Side-chain replacements in a nanobody against a DUF2283 protein

The target was a DUF2283 domain-containing protein from Actinomycetota: MTIADITFDRVSYDADGDVLYLHVGDPTRAVDFDETPEGHGVRLDAEGHVVGLTLVSPKRLLERDGELRVTLPVPSDVPAEHLAPALV

The starting nanobody, numbered sequentially along its chain, was: QVQLVESGGGLVQAGGSLRLSCAASRSDITIIEWGWYRQAPGKQRELVADIESNLVTDYADSVKGRFTIARDNAKNTAYLQMNSLKPEDTAVYYCNAFIYDYRVYSLWGQGTQVTVSS

Predicted structure:
């Protein structure tokens, strides 16, 4: 799954909590955890690159807006068709 | 205001075990995910283990099979069971939580020292 030109190689969805977890590469690269302006979580490596993304309430946001905005660090609008297949 | 309180660190001989705990100071919040990180002297901080809200876990290769992360949502507490400890596990261990409490934010514990003697 690719978001904002980042290709995530592991995807996990918690349907009960409506949380989508996305990871790229070796977990030991993560040195920090931060949040986006939209209220999503990001794991960062030592150079500030995204190595993990935690989308909060993606199903609810797609139902409300038809897309999901996330800032990484540039705002990106993720169409429902890109995310919906992972929200099962 | 939420705080994360770490406990369980200390000095242990190689081959021994320790169990780290990290408790959130309020029970009326939602912890989305927990992470344990460590930083050894002269090294960069690294994620050791994380546990998602659906109990999916991930581990650094260096600790797989020896460390187990768990969470107790009723107590808003995370645990790191560390078995078969090696001197190279010596580090300050930090818990981290991504929290929903009216809004989302992340917090870090103050760190707990783990020292493994040979």
């Amino acid at each position: 799954m690719t978001i904002a030109d980042i290709t995530f190689d592991r995807v996990s969805y918690d349907a009960d909590g409506d949380v989508l977890y996305l990871h790229v590469g070796d977990p030991t690269r993560a040195v920090d955890f931060d949040e986006t302006p939209e209220g999503h979580g990001v794991r960062l490596d030592a150079e500030g690159h995204v190595v993990g993304l935690t989308l909060v309430s993606p199903k609810r946001l797609l139902e409300r807006d038809g897309e999901l905005r996330v800032t990484l660090p540039v705002p990106s609008d993720v169409p429902a068709e890109h995310l919906a297949p992972a929200l099962v | 205001q939420v705080q994360l309180v770490e406990s369980g660190g200390g000095l242990v001989q190689a081959g021994g075990s320790l169990r780290l705990s990290c408790a959130a100071s309020r029970s009326d919040i939602t912890i989305i995910e927990w992470g344990w990180y460590r930083q050894a002297p002269g090294k960069q901080r690294e994620l050791v283990a994380d546990i998602e809200s659906n109990l999916v876990t991930d581990y650094a290769d260096s600790v797989k099979g020896r460390f187990t992360i768990a969470r107790d949502n009723a107590k808003n507490t995370a645990y790191l069971q560390m078995n078969s400890l090696k001197p190279e596990d010596t580090a300050v261990y930090y818990c981290n939580a991504f929290i929903y409490d009216y809004r989302v934010y992340s917090l870090w514990g103050q760190g707990t020292q783990v020292t493994v003697s040979s």

Every structure and outcome here reflected a prediction model's view of the interface, and none was measured in a laboratory.

The first variant made two replacements in the binder's CDR3, Y to G at position 102 and S to A at position 106. Y102 had no stable contact, while S106 lay against target F33 and hydrogen-bonded to target E35. Placed in the starting design, the pair shifted predicted binding unfavorably, so the start remained the incumbent, the best design so far. A106 still met F33 but had no hydroxyl for E35. That loss may have outweighed a new salt bridge from binder R103 to E35, though glycine could also have loosened the loop.

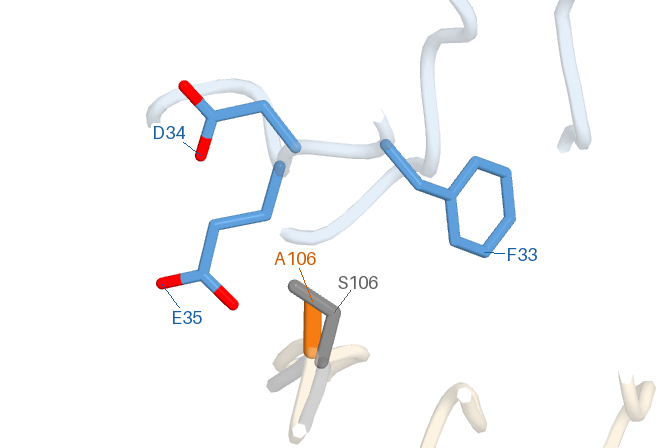
S to A at position 106 beside target F33 and E35, with the old side chain gray, the new one orange and target residues blue. The close-ups each come from a single predicted structure, whose polar contacts are dashed; the description keeps to bonds found in a majority of the models.

Next came I to T at position 32 in CDR1 and V to R at position 56 in CDR2. I32 rested on target V19, its backbone bonded to target Y21, and binder V56 grazed target S12. Relative to the incumbent, the modelled interaction became much weaker. T32 kept the backbone bond but left V19, and R56 sat near target R10. Lost hydrophobic contact and charge repulsion probably both contributed.

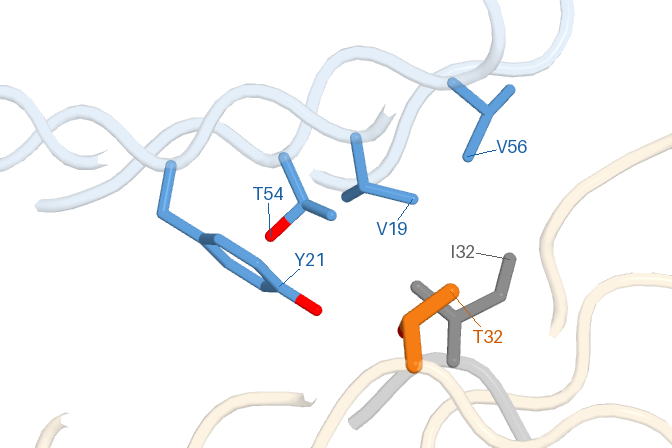
I to T at position 32, with target V19 and Y21.

The third variant combined D to S at position 58 in CDR2 with V to P at position 104 in CDR3. D58 formed a salt bridge with target R10 and touched target P27, while V104 met target G39. With these replacements, the predicted association seemed to improve, and the variant became the incumbent. S58 gave up the salt bridge, but P104 reached target V56 as well as G39. The proline ring may have added contact while stiffening the loop, although neither change was tested alone.

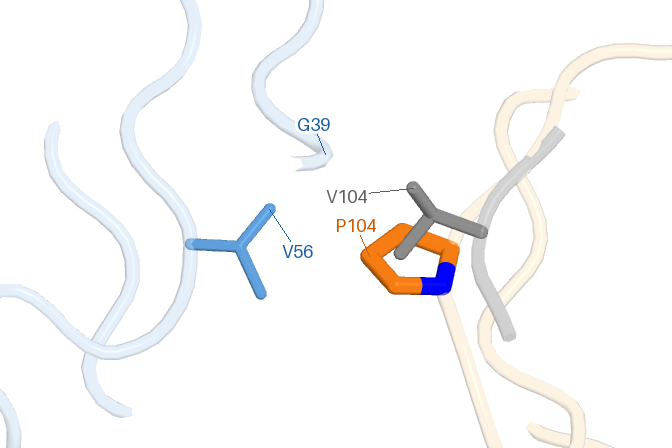
V to P at position 104, with target G39 and V56.

E to V at position 33 in CDR1 was paired with N to I at position 54 in CDR2. E33 touched target Y21, F33 and T54, hydrogen-bonding to the last, and formed a salt bridge with target R43. N54 bonded to target S12 and lay against target D14. In the prediction, the pair seemed to hurt binding. V33 retained only Y21, and I54 only D14. Valine was probably too short for its site, and isoleucine offered S12 no polar partner.

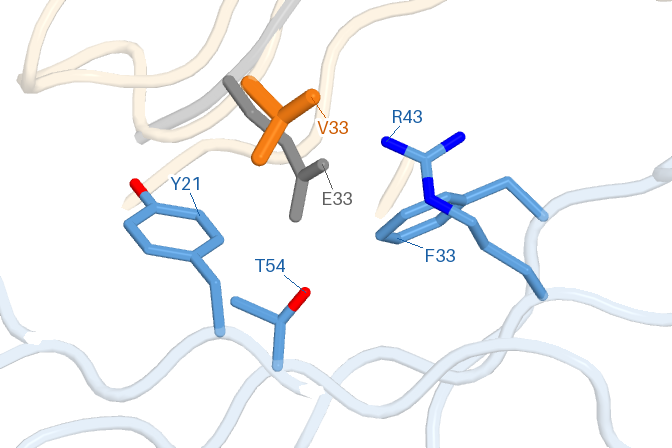
E to V at position 33, with target Y21, F33, R43 and T54.

Another variant made N to Y at position 54 and S to R at position 106, whose original side chains hydrogen-bonded to target S12 and E35, respectively. Applied to this binder, the pair was predicted to be highly detrimental to binding. Y54 found no lasting contact, and R106 stayed on target F33 but bonded to E35 only through its backbone. Framework Q44 also left target V31 and A46. Both new side chains may have been too bulky.

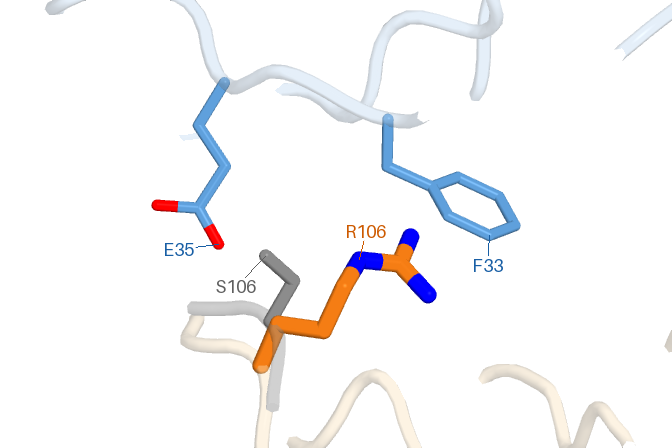
S to R at position 106, with target F33 and E35.

S to N at position 58 came with N to I at position 96 in CDR3. S58 only brushed target P27, and N96 lay against target F33. Per the model, binding moved neither up nor down, and the incumbent stayed. N58 hydrogen-bonded to target R10 and settled against P27, while I96 kept the F33 contact. The added contacts at position 58 were apparently worth little, unless the two replacements offset each other.

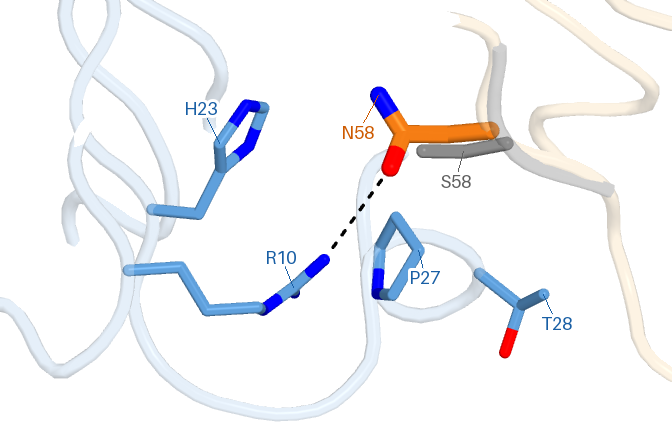
S to N at position 58, with target R10 and P27.

The seventh variant carried N to H at position 54 and N to K at position 96. N54 had engaged target S12 and D14, and N96 target F33. Placed in the incumbent, the pair shifted computed binding very unfavorably. H54 kept a bond to S12 but traded D14 for target Y21, and K96 bonded to the backbone of F33. Framework Y37 and Q44 both lost target V31, suggesting that the larger residues disturbed how the nanobody sat.

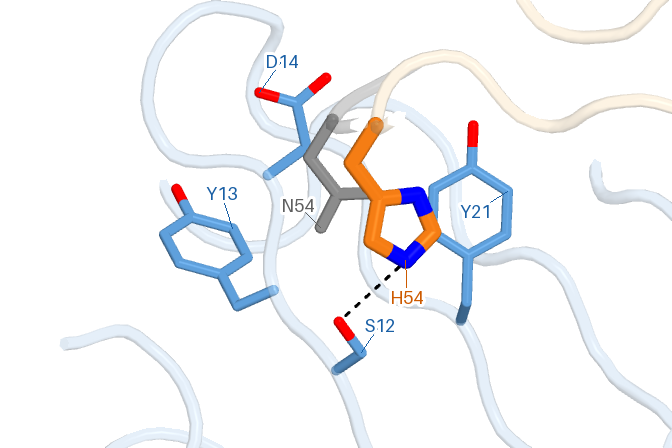
N to H at position 54, with target S12, D14 and Y21.

E to L at position 33 was then tried with Y to R at position 100 in CDR3. E33 contacted target Y21, F33, R43 and T54, whereas Y100 scarcely reached target V56. Relative to the incumbent, the predicted interaction became stronger, and both replacements were carried forward. L33 kept the two aromatic contacts, and target R43 found new partners in framework Y37 and L47. R100 hydrogen-bonded to target S57 and the backbone of target G17. Plausibly arginine added an anchor while leucine covered the rings adequately.

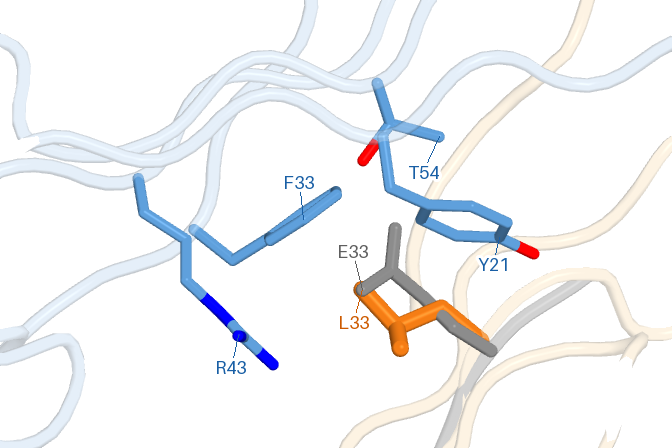
E to L at position 33, with target Y21, F33, R43 and T54.

The ninth variant made the reversal L to E at position 33, along with S to Y at position 58. L33 lay on target Y21 and F33, and S58 now grazed target R10. The modelled association seemed to hold, and the incumbent was kept. E33 regained its bonds to target R43 and T54 as R43 lost its framework contacts, and Y58 leaned on target H23 and P27. This hinted, without isolating it, that R100 had supplied the preceding gain.

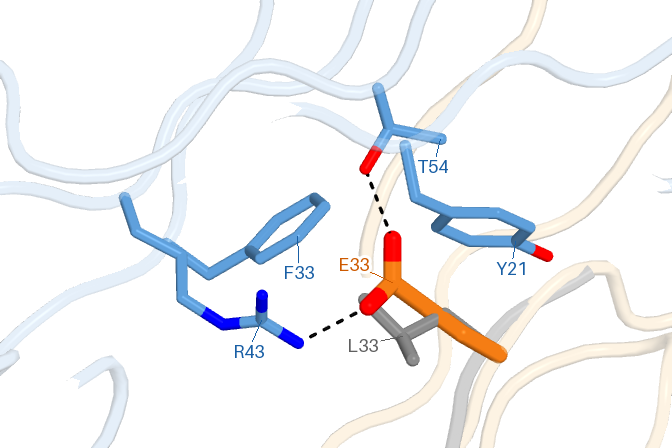
L to E at position 33, with target Y21, F33, R43 and T54.

Within CDR2, D to E at position 50 was combined with N to P at position 54. D50 lay against target R43 in a salt bridge, and N54 met target S12 and D14. The pair seemed to hurt predicted binding badly. E50 kept the bridge without the close fit, P54 made no stable contact, and binder E52 also lost its bond to S12. Proline may have distorted the loop, and the longer acid may have displaced R43.

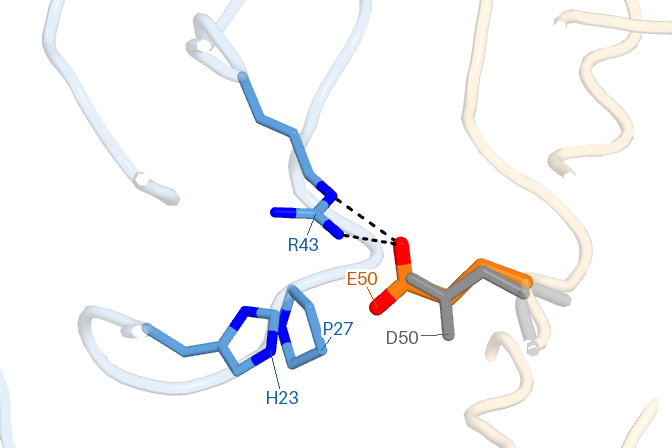
D to E at position 50, with target H23, P27 and R43.

Y to L at position 59 in CDR2 accompanied Y to R at position 105 in CDR3. Y59 had no consistent contact, and Y105 only skimmed target E35. Applied to this binder, the replacements were predicted to be detrimental to binding. L59 brushed target T28, and R105 formed no salt bridge with E35. The effect was perhaps indirect, since hydrogen bonds from binder R100 to target S57 and from binder S106 to E35 disappeared.

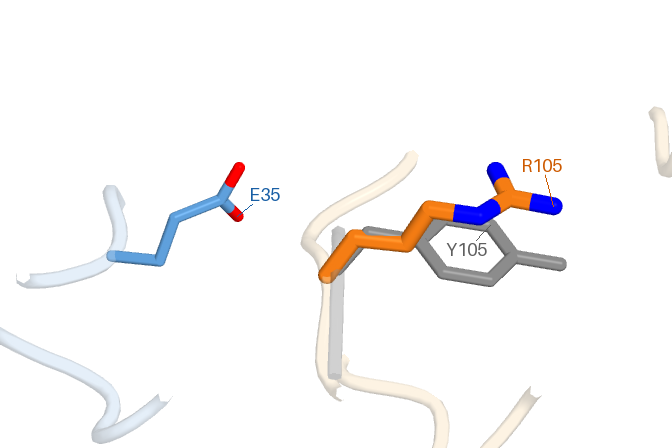
Y to R at position 105, with target E35.

The twelfth variant made I to W at position 32 and E to H at position 52. I32 by now nestled against target V19, Y21 and V56, while E52 in CDR2 touched Y21 and hydrogen-bonded to target S12 and H23. Per the model, binding moved downward from the incumbent. W32 kept V19, V56 and the backbone bond to Y21 but no longer lay against that ring. H52 touched Y21 yet made neither hydrogen bond, a likely part of the cost.

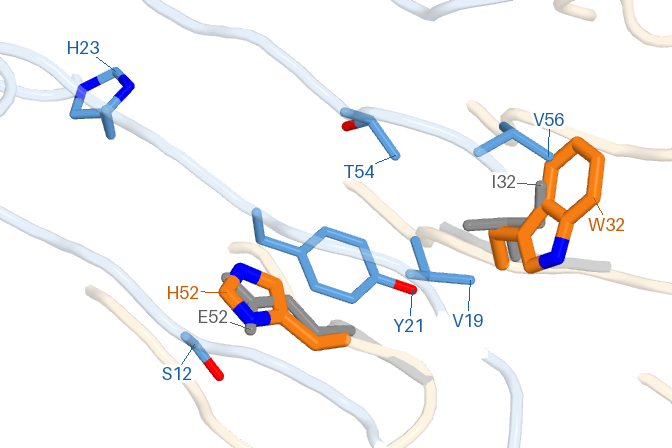
I to W at position 32 and E to H at position 52, with target S12, V19, Y21 and H23.

In CDR3, R to T at position 103 was joined by P to E at position 104. R103 lightly touched target P37, and P104 sat on target G39 and V56. Placed in the incumbent, these shifted predicted binding unfavorably. T103 made no lasting contact and E104 kept both of proline's, so the contacts explained little. Lost rigidity, or added negative charge facing an acidic target, may have mattered.

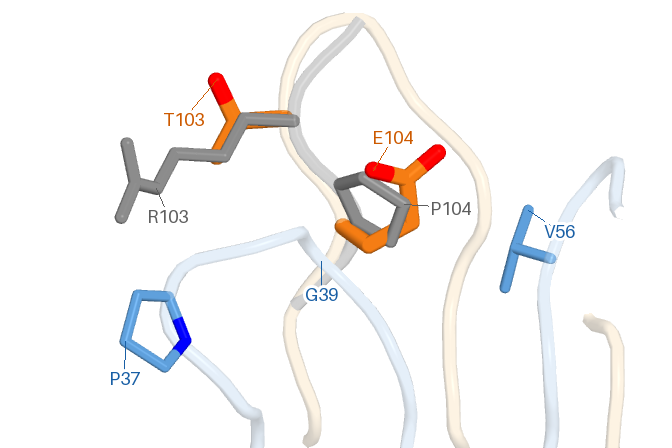
R to T at position 103 and P to E at position 104, with target P37, G39 and V56.

D to N at position 50 was tested with Y to F at position 105. D50 paired with target R43, and Y105 grazed target E35. Relative to the incumbent, the computed interaction became far weaker. F105 gained contact with target E35 and G39, but N50 offered R43 only a hydrogen bond, and binder I32 and L33 each lost a contact with target Y21. Removal of the charge opposite R43 was a likely cause, though it was not isolated.

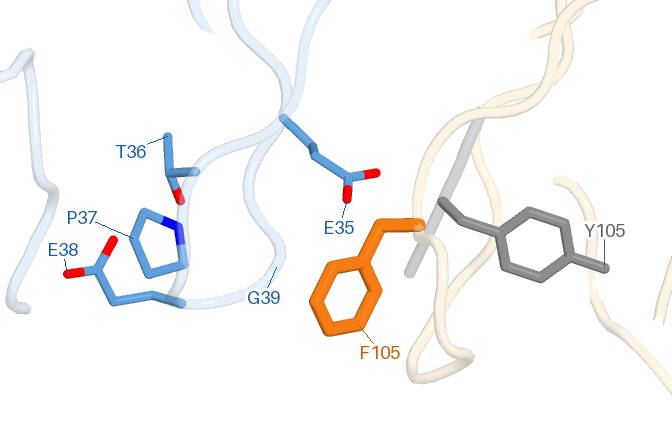
Y to F at position 105, with target E35 and G39.

The fifteenth variant carried S to E at position 58 and S to N at position 106. S58 hardly reached target R10, while S106 touched target F33 and bonded to target E35 through both backbone and side chain. The predicted association seemed to hold, leaving the incumbent in place. N106 reproduced all of serine's contacts, suggesting that another small polar residue could serve. E58 formed a salt bridge with R10, but extra contact there again brought no evident gain.

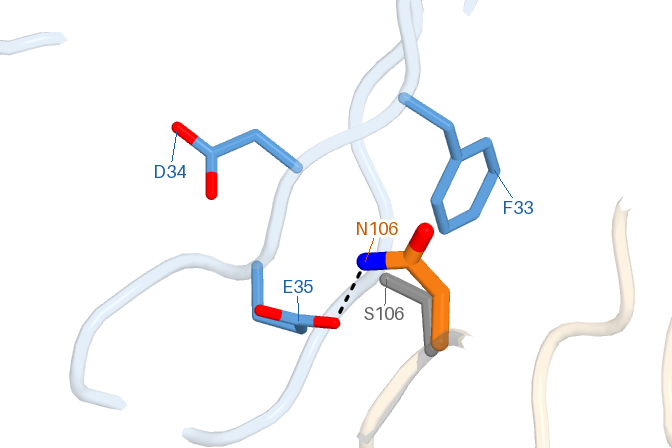
S to N at position 106, with target F33 and E35.

R to E at position 100 came next, with S to R at position 106. R100 bonded to target G17 and S57, and S106 engaged target F33 and E35. In the model, the pair seemed to hurt binding severely. E100 lost both bonds, R106 lacked the side-chain bond to E35, and the nanobody shifted on the target. Charge reversal at one site and crowding at the other were plausible causes.

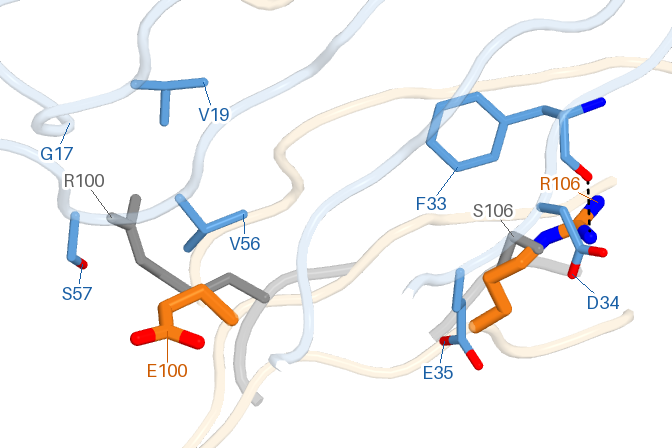
R to E at position 100 and S to R at position 106, with target G17, F33, E35 and S57.

Another variant made R to K at position 100 and Y to F at position 105. R100 linked target G17 and S57, while Y105 skimmed target E35. Applied to this binder, the pair was predicted to be detrimental to binding. F105 remained at the margin, and K100 touched target V56 and kept S57 but missed the G17 backbone. Lysine's single amino group probably could not span two partners as arginine's broad guanidinium had.

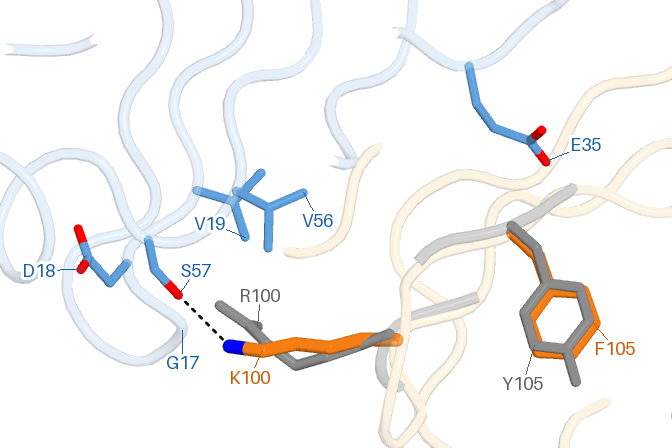
R to K at position 100 and Y to F at position 105, with target G17, E35, V56 and S57.

F to P at position 98 was paired with P to N at position 104. F98 in CDR3 sat among target F33, H40, G41, T54 and V56, and P104 covered target G39 and V56. Per the model, binding moved sharply downward. The nanobody could not be placed reliably, so no new contacts could be read. Losing the aromatic ring from so many neighbors was the likeliest explanation, perhaps compounded by proline's strain on the backbone.

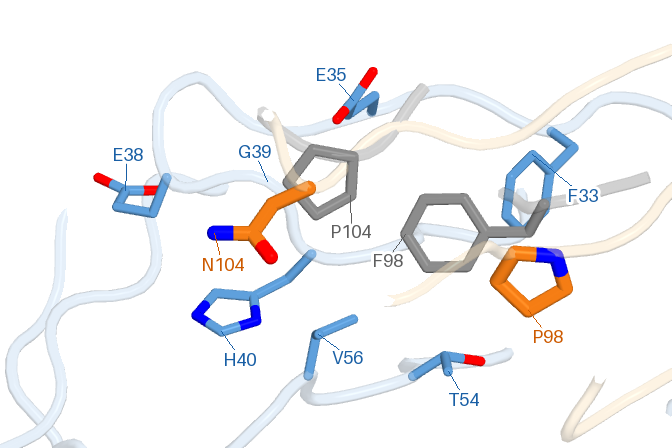
F to P at position 98 and P to N at position 104, with target F33, G39, H40, T54 and V56.

The nineteenth variant combined L to E at position 33 with S to R at position 106. L33 lay on target Y21 and F33, and S106 met target F33 and E35. Placed in the incumbent, the pair shifted predicted binding very unfavorably. E33 formed a salt bridge with target R43, but R106 lost E35 and approached that same positive residue, and framework L47 lost its backbone bond to target A30. Since E33 had been tolerated earlier, arginine was the likelier cause.

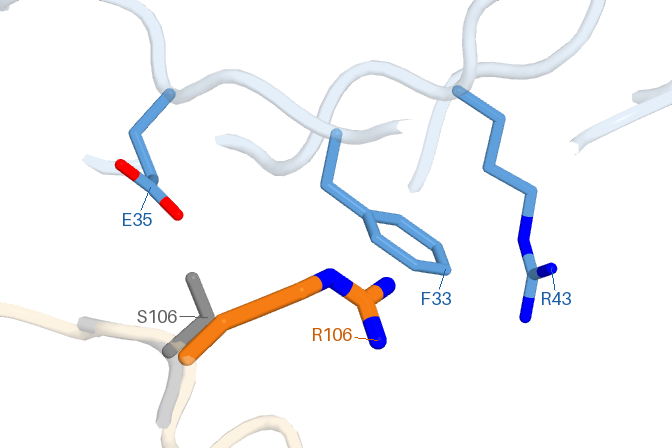
S to R at position 106, with target F33, E35 and R43.

The best design overall was the eighth variant, which carried L33, S58, R100 and P104 and was predicted to bind far better than the start: QVQLVESGGGLVQAGGSLRLSCAASRSDITIILWGWYRQAPGKQRELVADIESNLVTSYADSVKGRFTIARDNAKNTAYLQMNSLKPEDTAVYYCNAFIRDYRPYSLWGQGTQVTVSS

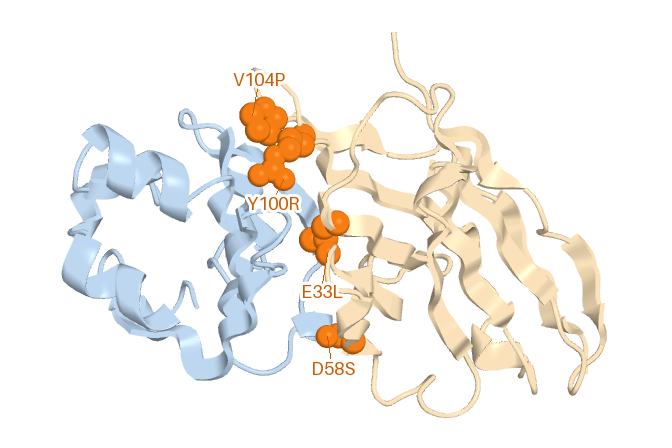
The final complex, with the target pale blue, the binder pale orange and the side chains that differ from the start as orange spheres.

Taken together, and allowing that replacements always came in pairs, the predictions favored a hydrophobic center on the binder: aromatic F98 among target F33, H40, G41, T54 and V56, I32 on target V19, and P104 over target G39 and V56. Position 33 accepted leucine or glutamate, both long enough to reach target Y21 and F33. Around this center they favored aspartate at 50 for target R43, glutamate at 52 and asparagine at 54 for target S12 and its neighbors, arginine at 100 for target G17 and S57, and a small polar residue at 106 for target E35. Binder S53 and framework Y37, Q44, R45, L47 and W108 also carried the interface but were never varied, while position 58 was permissive.

The predictions disfavored variants with arginine at binder position 106 or 56, where it could meet a target arginine, as well as those that neutralized or lengthened D50, replaced N54 or Y105, or removed the ring of F98.